Client: My target is the DUF3253 domain-containing protein from Coraliomargarita sinensis: MGMGDRQNIRASILKLLQARQENATICPSEAARDVFDRSEWSARMTLVRDVAAGMASEGQIEFCQKGEAVDPATVRGPVRLRLK

The starting antibody Fv, numbered sequentially along its heavy chain (HC) and light chain (LC), is: VH: DVQLQESGPSLVKPSQTLSLTCSVTGDSISSQHWSWIRKFPGNRLEYMGYVSASGKPLYNPSLKSRISITRDTSKNQYYLDLNSVTTEDTATYYCANLRKFYWGQGTLVTVSA VL: DIVLTQSPATLSVTPGNSVSLSCRASQSISVSVHWYQQKSHESPRLLIKYAILRASGIPSRFSGSGSGTDFTLSINSVETEDFGMYFCQQTFGRNYTFGGGTKLEIK

The predicted pose of the binder on its target:
Amino acid sequence: MGMGDRQNIRASILKLLQARQENATICPSEAARDVFDRSEWSARMTLVRDVAAGMASEGQIEFCQKGEAVDPATVRGPVRLRLK
Amino acid sequence: DVQLQESGPSLVKPSQTLSLTCSVTGDSISSQHWSWIRKFPGNRLEYMGYVSASGKPLYNPSLKSRISITRDTSKNQYYLDLNSVTTEDTATYYCANLRKFYWGQGTLVTVSA
Amino acid sequence: DIVLTQSPATLSVTPGNSVSLSCRASQSISVSVHWYQQKSHESPRLLIKYAILRASGIPSRFSGSGSGTDFTLSINSVETEDFGMYFCQQTFGRNYTFGGGTKLEIK
Repeated sequence: MGMGDRQNIRASILKLLQARQENATICPSEAARDVFDRSEWSARMTLVRDVAAGMASEGQIEFCQKGEAVDPATVRGPVRLRLK
Repeated sequence: DVQLQESGPSLVKPSQTLSLTCSVTGDSISSQHWSWIRKFPGNRLEYMGYVSASGKPLYNPSLKSRISITRDTSKNQYYLDLNSVTTEDTATYYCANLRKFYWGQGTLVTVSA
Repeated sequence: DIVLTQSPATLSVTPGNSVSLSCRASQSISVSVHWYQQKSHESPRLLIKYAILRASGIPSRFSGSGSGTDFTLSINSVETEDFGMYFCQQTFGRNYTFGGGTKLEIK
């Protein structure tokens, strides 16, 4: 698993969130589509979520569902990301 | 196109308040974070603080007793007030949005008797 | 405060050669570092954001790398218009900080 891909994903998540209004969220697939080609991005979603979970453990972002913070290790269903 | 323009006096006497205005066109100040930065002689840059989308400021701790950053959303302007200046406050002052990376042209303010 | 230490302070280069500029953080800042060029009497010009993302309109000879504490701005085949000051800046902490700068001089 490439160190460059993980770095690209981190940079993309922060870029997308910082460009939004305060408290806005993104779907992890937005970062995947930003970093990877159209034919590849959906296959990379596990990597994207793993990187996002690491960023959440570092306190940079949080996972949320319906506006509430959730634990990425136990959550089920679609999630959003936001700046912490 | 978003443009930021600093305005205010170029000369301020010691112990007075340095007051600058940043006029923003092409974007609304009410939705973003807006900062002041200064560049000292000798090319050292210092982040001074910002005013948030909700109107709340956050200041560089080294300046917190002397600085005020405020805004007027009806004029699409935000402001810097720096109290009790000394000659060490001589610098080029920039307004900026450091999340979207917009910068003003900068204005030199000299503090001199 | 997060201290950013840039090296070297001055770098002299003949156009056509490649250079690397260093920015080291006093603590891990993930990828939350940005690189600017500033020429005399101009505003800072964003080159690289979030360690690796080239800003719009920036030539491909500029690239960024690094994560954590050690970051590098690389300029491949330096051109005469590249001279000036280069600064790194972090947005990881609440109090953003800048490095002390590297002066790039063209021979």

Consultant: All the structures and outcomes here are model predictions, not experimental measurements.

Client: What happens with HC A53S and HC R99Y?

Consultant: That mutant comes out behind the starting design in the prediction. Originally, HC A53 in CDR-H2 grazes target E22, and HC R99 in CDR-H3 rests against target Q18. The mutant cannot be placed reliably on the target, so its contacts offer no explanation.

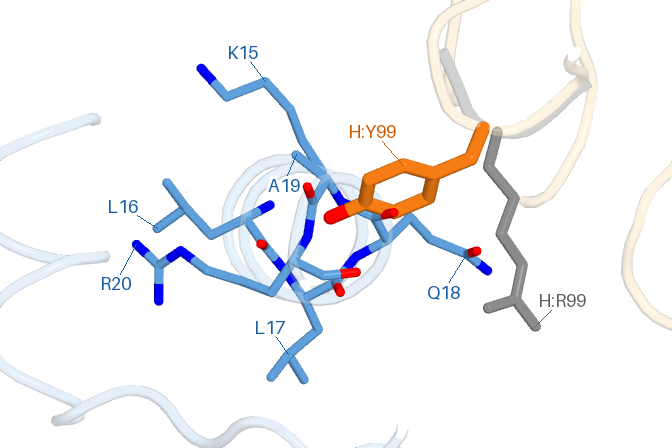
HC R99Y is overlaid on the earlier pose near target K15 to R20, with the old side chain gray, the new one orange and target residues blue. Dashes in these pictures mark polar contacts in a single prediction; the text follows the consensus of the predictions, so the two can differ.

Client: How about HC R99S, LC V31E and LC I52N?

Consultant: Together they come out behind, with no dependable placement. LC V31 in CDR-L1 and LC I52 in CDR-L2 normally cover a helical patch around target Q7 and A11. Polar replacements may suit the small, nonpolar A11 poorly, though HC R99 is shortened too.

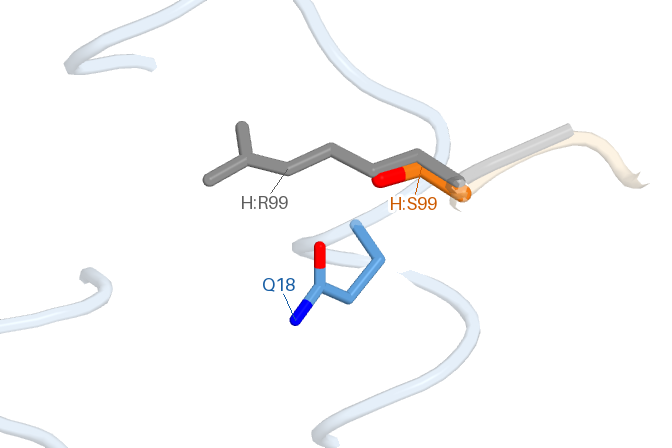
HC R99S is overlaid on the earlier pose beside target Q18.

Client: And HC S31N with LC I52T?

Consultant: The prediction puts this pair behind. HC S31 in CDR-H1 lies against target Q21, and LC I52 against target Q7, N8 and A11. Threonine keeps isoleucine's branching but offers less nonpolar surface, a possible cost that the uncertain binding geometry cannot confirm.

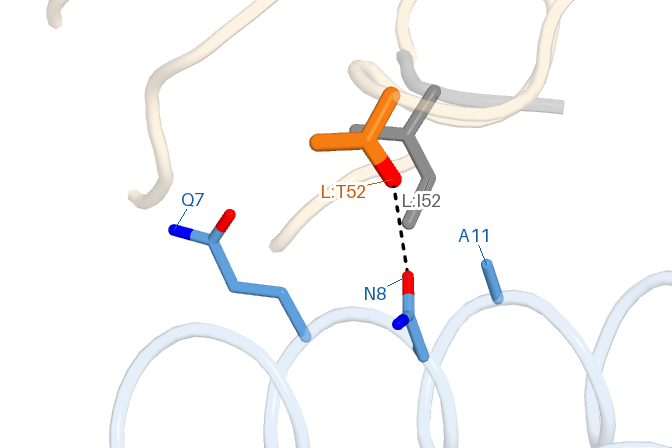
LC I52T is shown with target Q7, N8 and A11.

Client: What about HC R99N with LC I52A?

Consultant: It also comes out behind. Both side chains shrink, which might weaken packing on target Q18 and around A11, respectively, but no trustworthy arrangement emerges to show it.

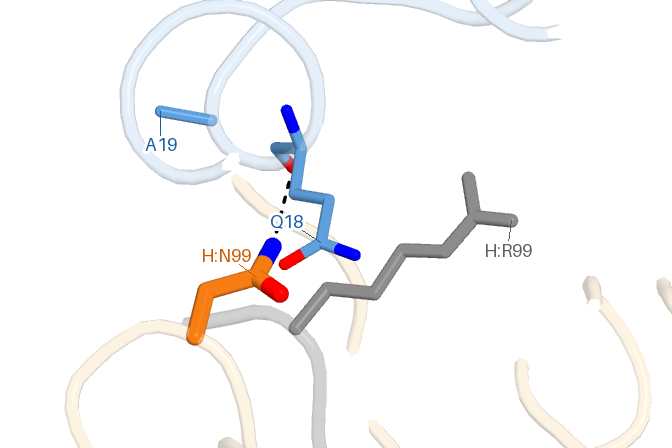
HC R99N is shown beside target Q18 and A19.

Client: Suppose I combine HC S31G, LC S30F and LC L53R?

Consultant: This mutant falls behind in the prediction, its position unresolved. Phenylalanine cannot make the side-chain hydrogen bond that LC S30 offers target Q60. LC L53 in CDR-L2 touches target A11 and K15, so arginine there might repel the lysine. HC S31G removes a side chain beside target Q21, and the effects cannot be separated.

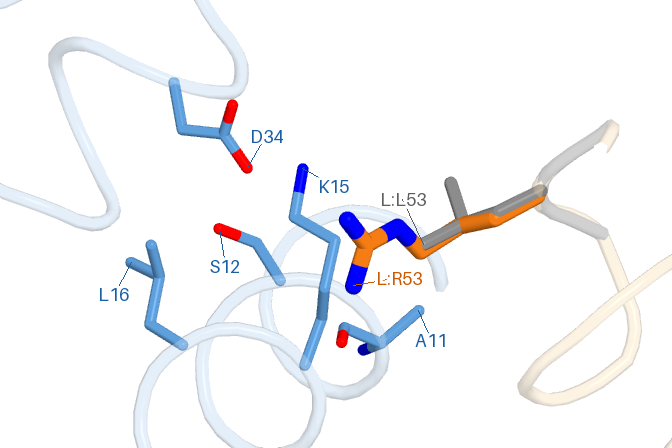
LC L53R is overlaid on the earlier pose near target A11, S12, K15, L16 and D34.

Client: What do HC S31W and LC S32I do?

Consultant: They come out behind. The HC serine contacts target Q21, while the LC serine only brushes target L14 and Q60. Larger side chains could crowd these spots, but with no reliable structure that remains a guess.

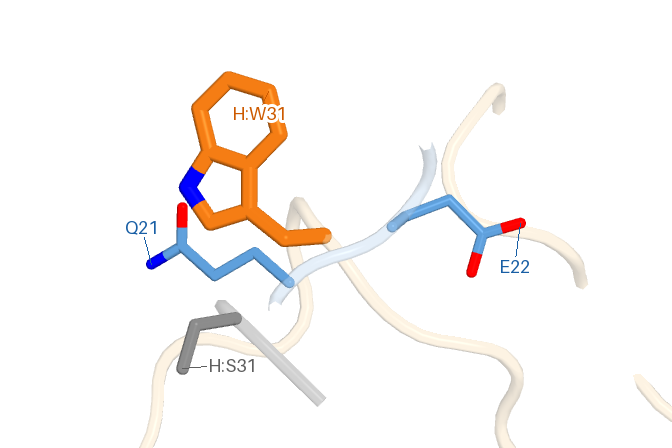
HC S31W is shown beside target Q21 and E22.

Client: How does HC S28L with HC H33R fare?

Consultant: It comes out ahead in the prediction and becomes the best design so far, so both CDR-H1 substitutions carry forward. HC H33 simply lies against E22 in a target loop, whereas the long, positive arginine keeps that contact and adds a salt bridge. That is the likelier source of the gain, since HC position 28 makes no lasting target contact either way, but neither substitution is tested alone.

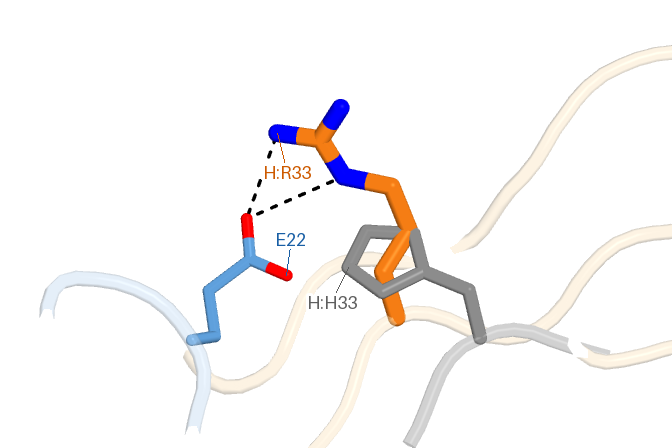
HC H33R is shown with target E22.

Client: From there, what about LC K49M and LC Y50W?

Consultant: This pair comes out behind the best design so far. Methionine loses the contact that the framework residue LC K49 makes with target K15. In CDR-L2, tryptophan still covers target A11, L14, K15 and Q18, but the hydrogen bond from LC Y50 to Q18 disappears. LC V31 also loses touch with target A11. I infer that a bigger ring does not make up for these losses.

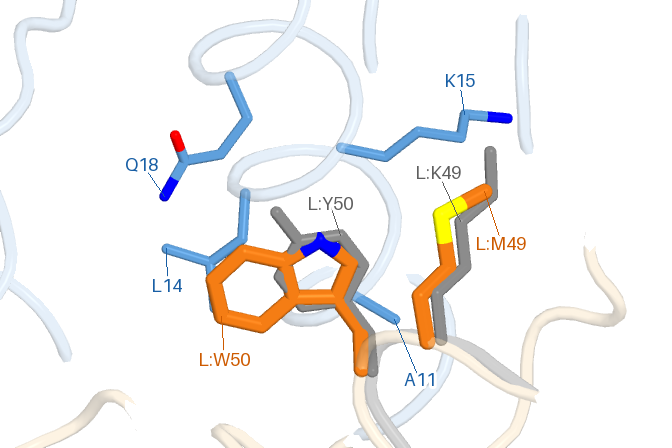
LC Y50W and LC K49M are shown with target A11, L14, K15 and Q18.

Client: And HC K100Y with LC L53E?

Consultant: The prediction leaves it far behind, without a credible placement. HC K100 in CDR-H3 normally meets target A19. Glutamate at LC 53 could in principle pair with target K15, but it also brings a charge beside A11, where nonpolar packing may matter more. Either substitution could be responsible.

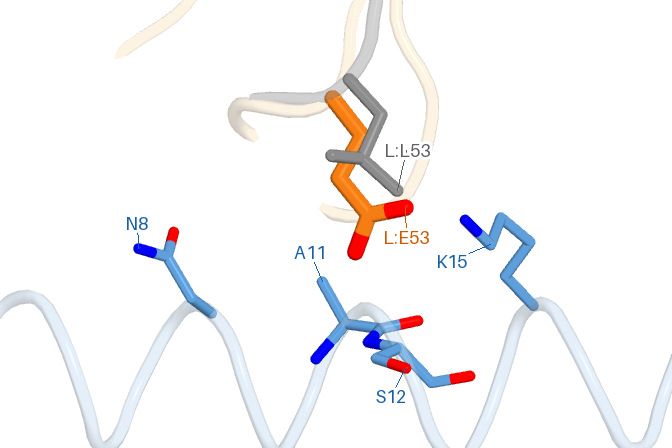
LC L53E is overlaid on the earlier pose near target N8, A11, S12 and K15.

Client: What of HC S31L, HC R99Y and LC S30E?

Consultant: These come out behind. HC L31 preserves the contact with target Q21 and the backbone hydrogen bond to E22, and HC Y99 still meets target Q18. LC E30 trades serine's hydrogen bonds to target R10 and Q60 for a salt bridge with R10 and simple contact with Q60, but sits close to the negative target E58. LC S32 also loses its hydrogen bond to target Q60. Repulsion and lost bonds plausibly outweigh the new bridge.

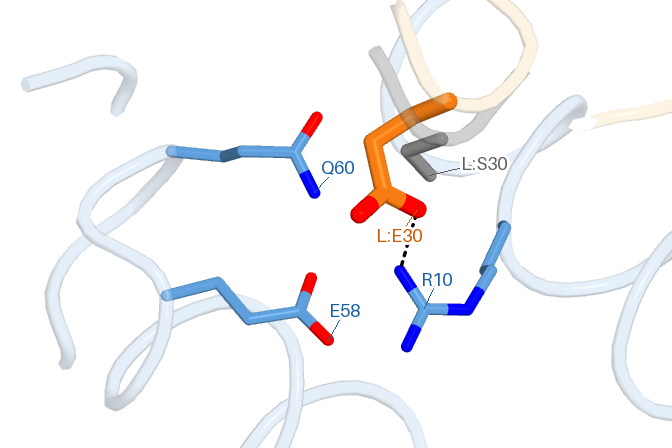
LC S30E is shown with target R10, E58 and Q60.

Client: How about HC S31D with LC Y50H?

Consultant: That mutant lands far behind in the prediction, and where it sits is unclear. Aspartate brings a negative charge near target E22, while histidine has less reach across the helix that LC Y50 covers. Both are possible costs.

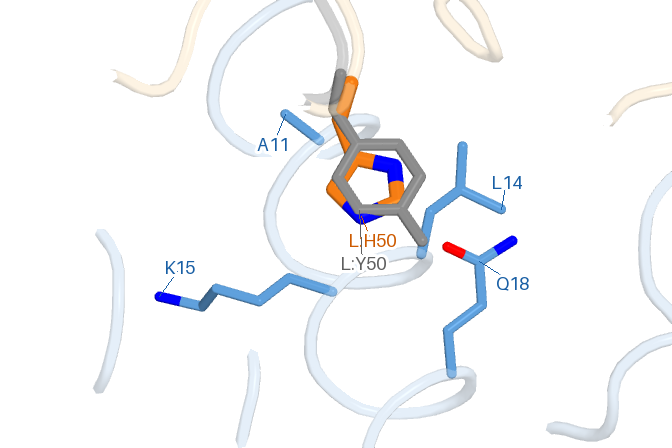
LC Y50H is shown with target A11, L14, K15 and Q18.

Client: And HC R33Q with LC Y50A?

Consultant: It too comes out far behind, with no convincing complex. Neutral glutamine cannot form a salt bridge with target E22, and alanine lacks the ring and hydroxyl that engage the target helix. Two anchors are probably lost at once.

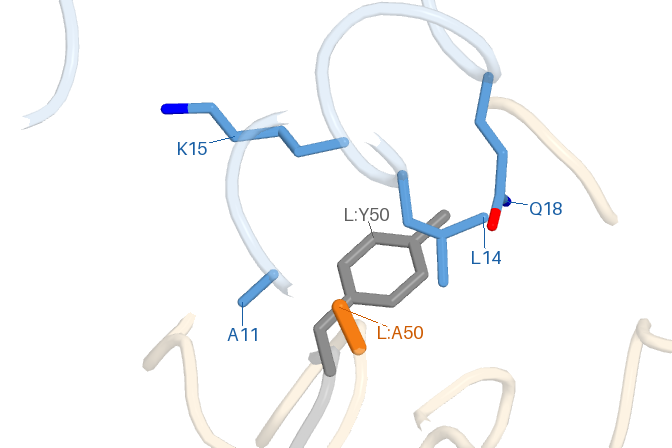
LC Y50A is shown with target A11, L14, K15 and Q18.

Client: What if HC R33L goes with LC F92L?

Consultant: The prediction places this far behind as well. One leucine removes the charge facing target E22, and the other replaces the CDR-L3 ring beside target Q60. Nonpolar bulk may serve these polar partners poorly, though the geometry is too uncertain to say.

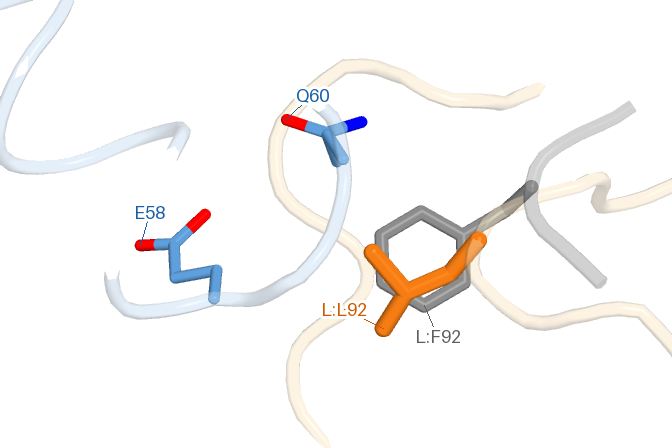
LC F92L is shown with target E58 and Q60.

Client: What comes of HC R99T, LC Y50G and LC T91V?

Consultant: They come out far behind, with no settled placement. All three original residues touch target Q18, LC T91 only lightly. Stripping away the tyrosine side chain is my main suspect, but the other substitutions also alter that glutamine's surroundings.

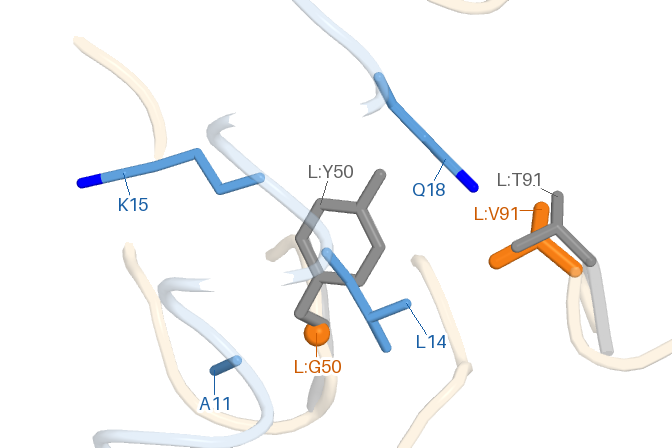
LC Y50G and LC T91V are overlaid on the earlier pose near target A11, L14, K15 and Q18.

Client: How do LC S30G and LC L53I fare?

Consultant: This pair comes out ahead in the prediction, and both stay in the new best design so far. Glycine gives up the hydrogen bonds to target R10 and Q60 and only skims R10. Isoleucine meets target A11 and K15, just as leucine does. The contacts do not explain the gain, but they suggest those hydrogen bonds are dispensable.

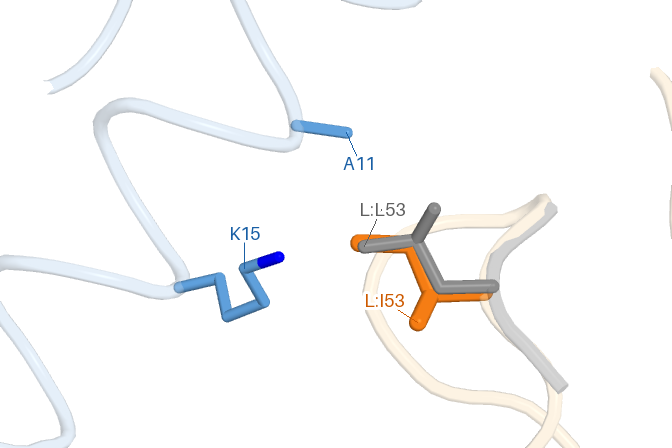
LC L53I is shown with target A11 and K15.

Client: What about HC S52N, HC P57T and LC F92Y?

Consultant: The trio comes out ahead, and all three join the best design so far. LC F92 merely rests against target E58 and Q60. Tyrosine, with its added hydroxyl, hydrogen-bonds to E58, keeps the Q60 contact and gains a backbone hydrogen bond there, although LC S32 loses its bond to Q60. In CDR-H2, HC N52 meets target E22 more fully than serine does, while HC position 57 still makes no lasting contact. HC R99 also gains a salt bridge with target E22. Better polar pairing at both sites probably helps, but no single substitution can take the credit.

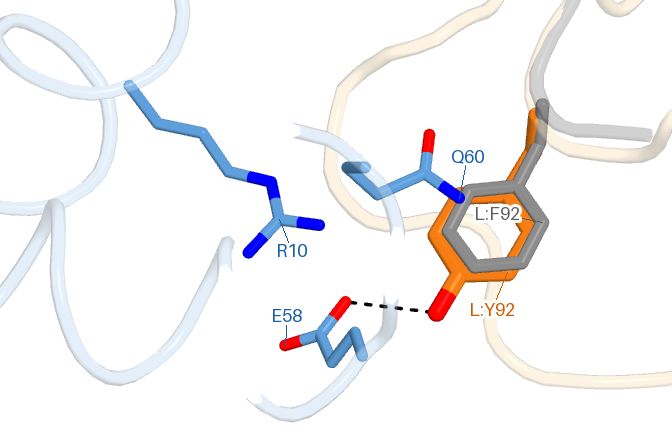
LC F92Y is shown with target R10, E58 and Q60.

Client: And LC Y50S with LC I52L?

Consultant: That falls far behind in the prediction, with no reliable placement. Serine keeps a hydroxyl but lacks tyrosine's ring and reach toward target Q18. Leucine reshapes the side chain facing target Q7, N8 and A11. The lost ring seems the likelier cause.

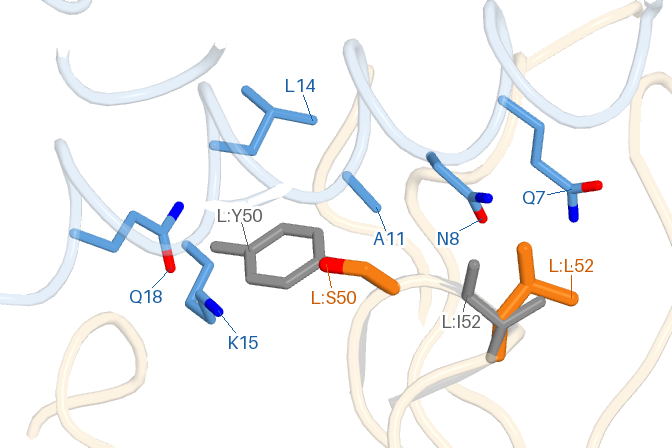
LC Y50S and LC I52L are overlaid on the earlier pose near target Q7, N8, A11, L14, K15 and Q18.

Client: Which design is best overall?

Consultant: The one carrying HC S28L, H33R, S52N and P57T with LC S30G, L53I and F92Y. It comes out far ahead of the start in the prediction, with moderate confidence in its modelled interface.

Its sequence is: VH: DVQLQESGPSLVKPSQTLSLTCSVTGDLISSQRWSWIRKFPGNRLEYMGYVNASGKTLYNPSLKSRISITRDTSKNQYYLDLNSVTTEDTATYYCANLRKFYWGQGTLVTVSA VL: DIVLTQSPATLSVTPGNSVSLSCRASQSIGVSVHWYQQKSHESPRLLIKYAIIRASGIPSRFSGSGSGTDFTLSINSVETEDFGMYFCQQTYGRNYTFGGGTKLEIK

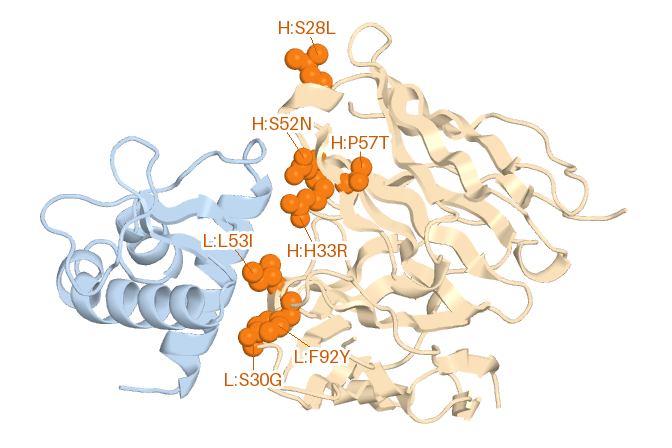
The whole final complex is shown with the target pale blue, the binder pale orange and side chains that differ from the start as orange spheres.

Client: So what does this target want from a binder?

Consultant: The predictions favor three features. Around target E22, they favor positive and polar partners: HC R33 and R99 form salt bridges, HC N52 packs alongside, and HC S31 and A53 add backbone hydrogen bonds.

Along the target helix from Q7 to Q18, they favor tyrosine at LC 50, covering A11, L14 and K15 while hydrogen-bonding to Q18. Branched nonpolar residues, LC V31, I52 and I53, surround target A11, with LC K49 against K15 and the LC G66 backbone bonded to Q7.

At target E58 and Q60, they favor a hydrogen-bonding ring, LC Y92, with a small glycine at LC 30.

The predictions argue against replacing LC Y50, LC I52 or HC R99, neutralizing HC R33, putting charges beside target A11, or bringing an acid near target E58. Every mutant combines substitutions, so these preferences are inferences about individual positions.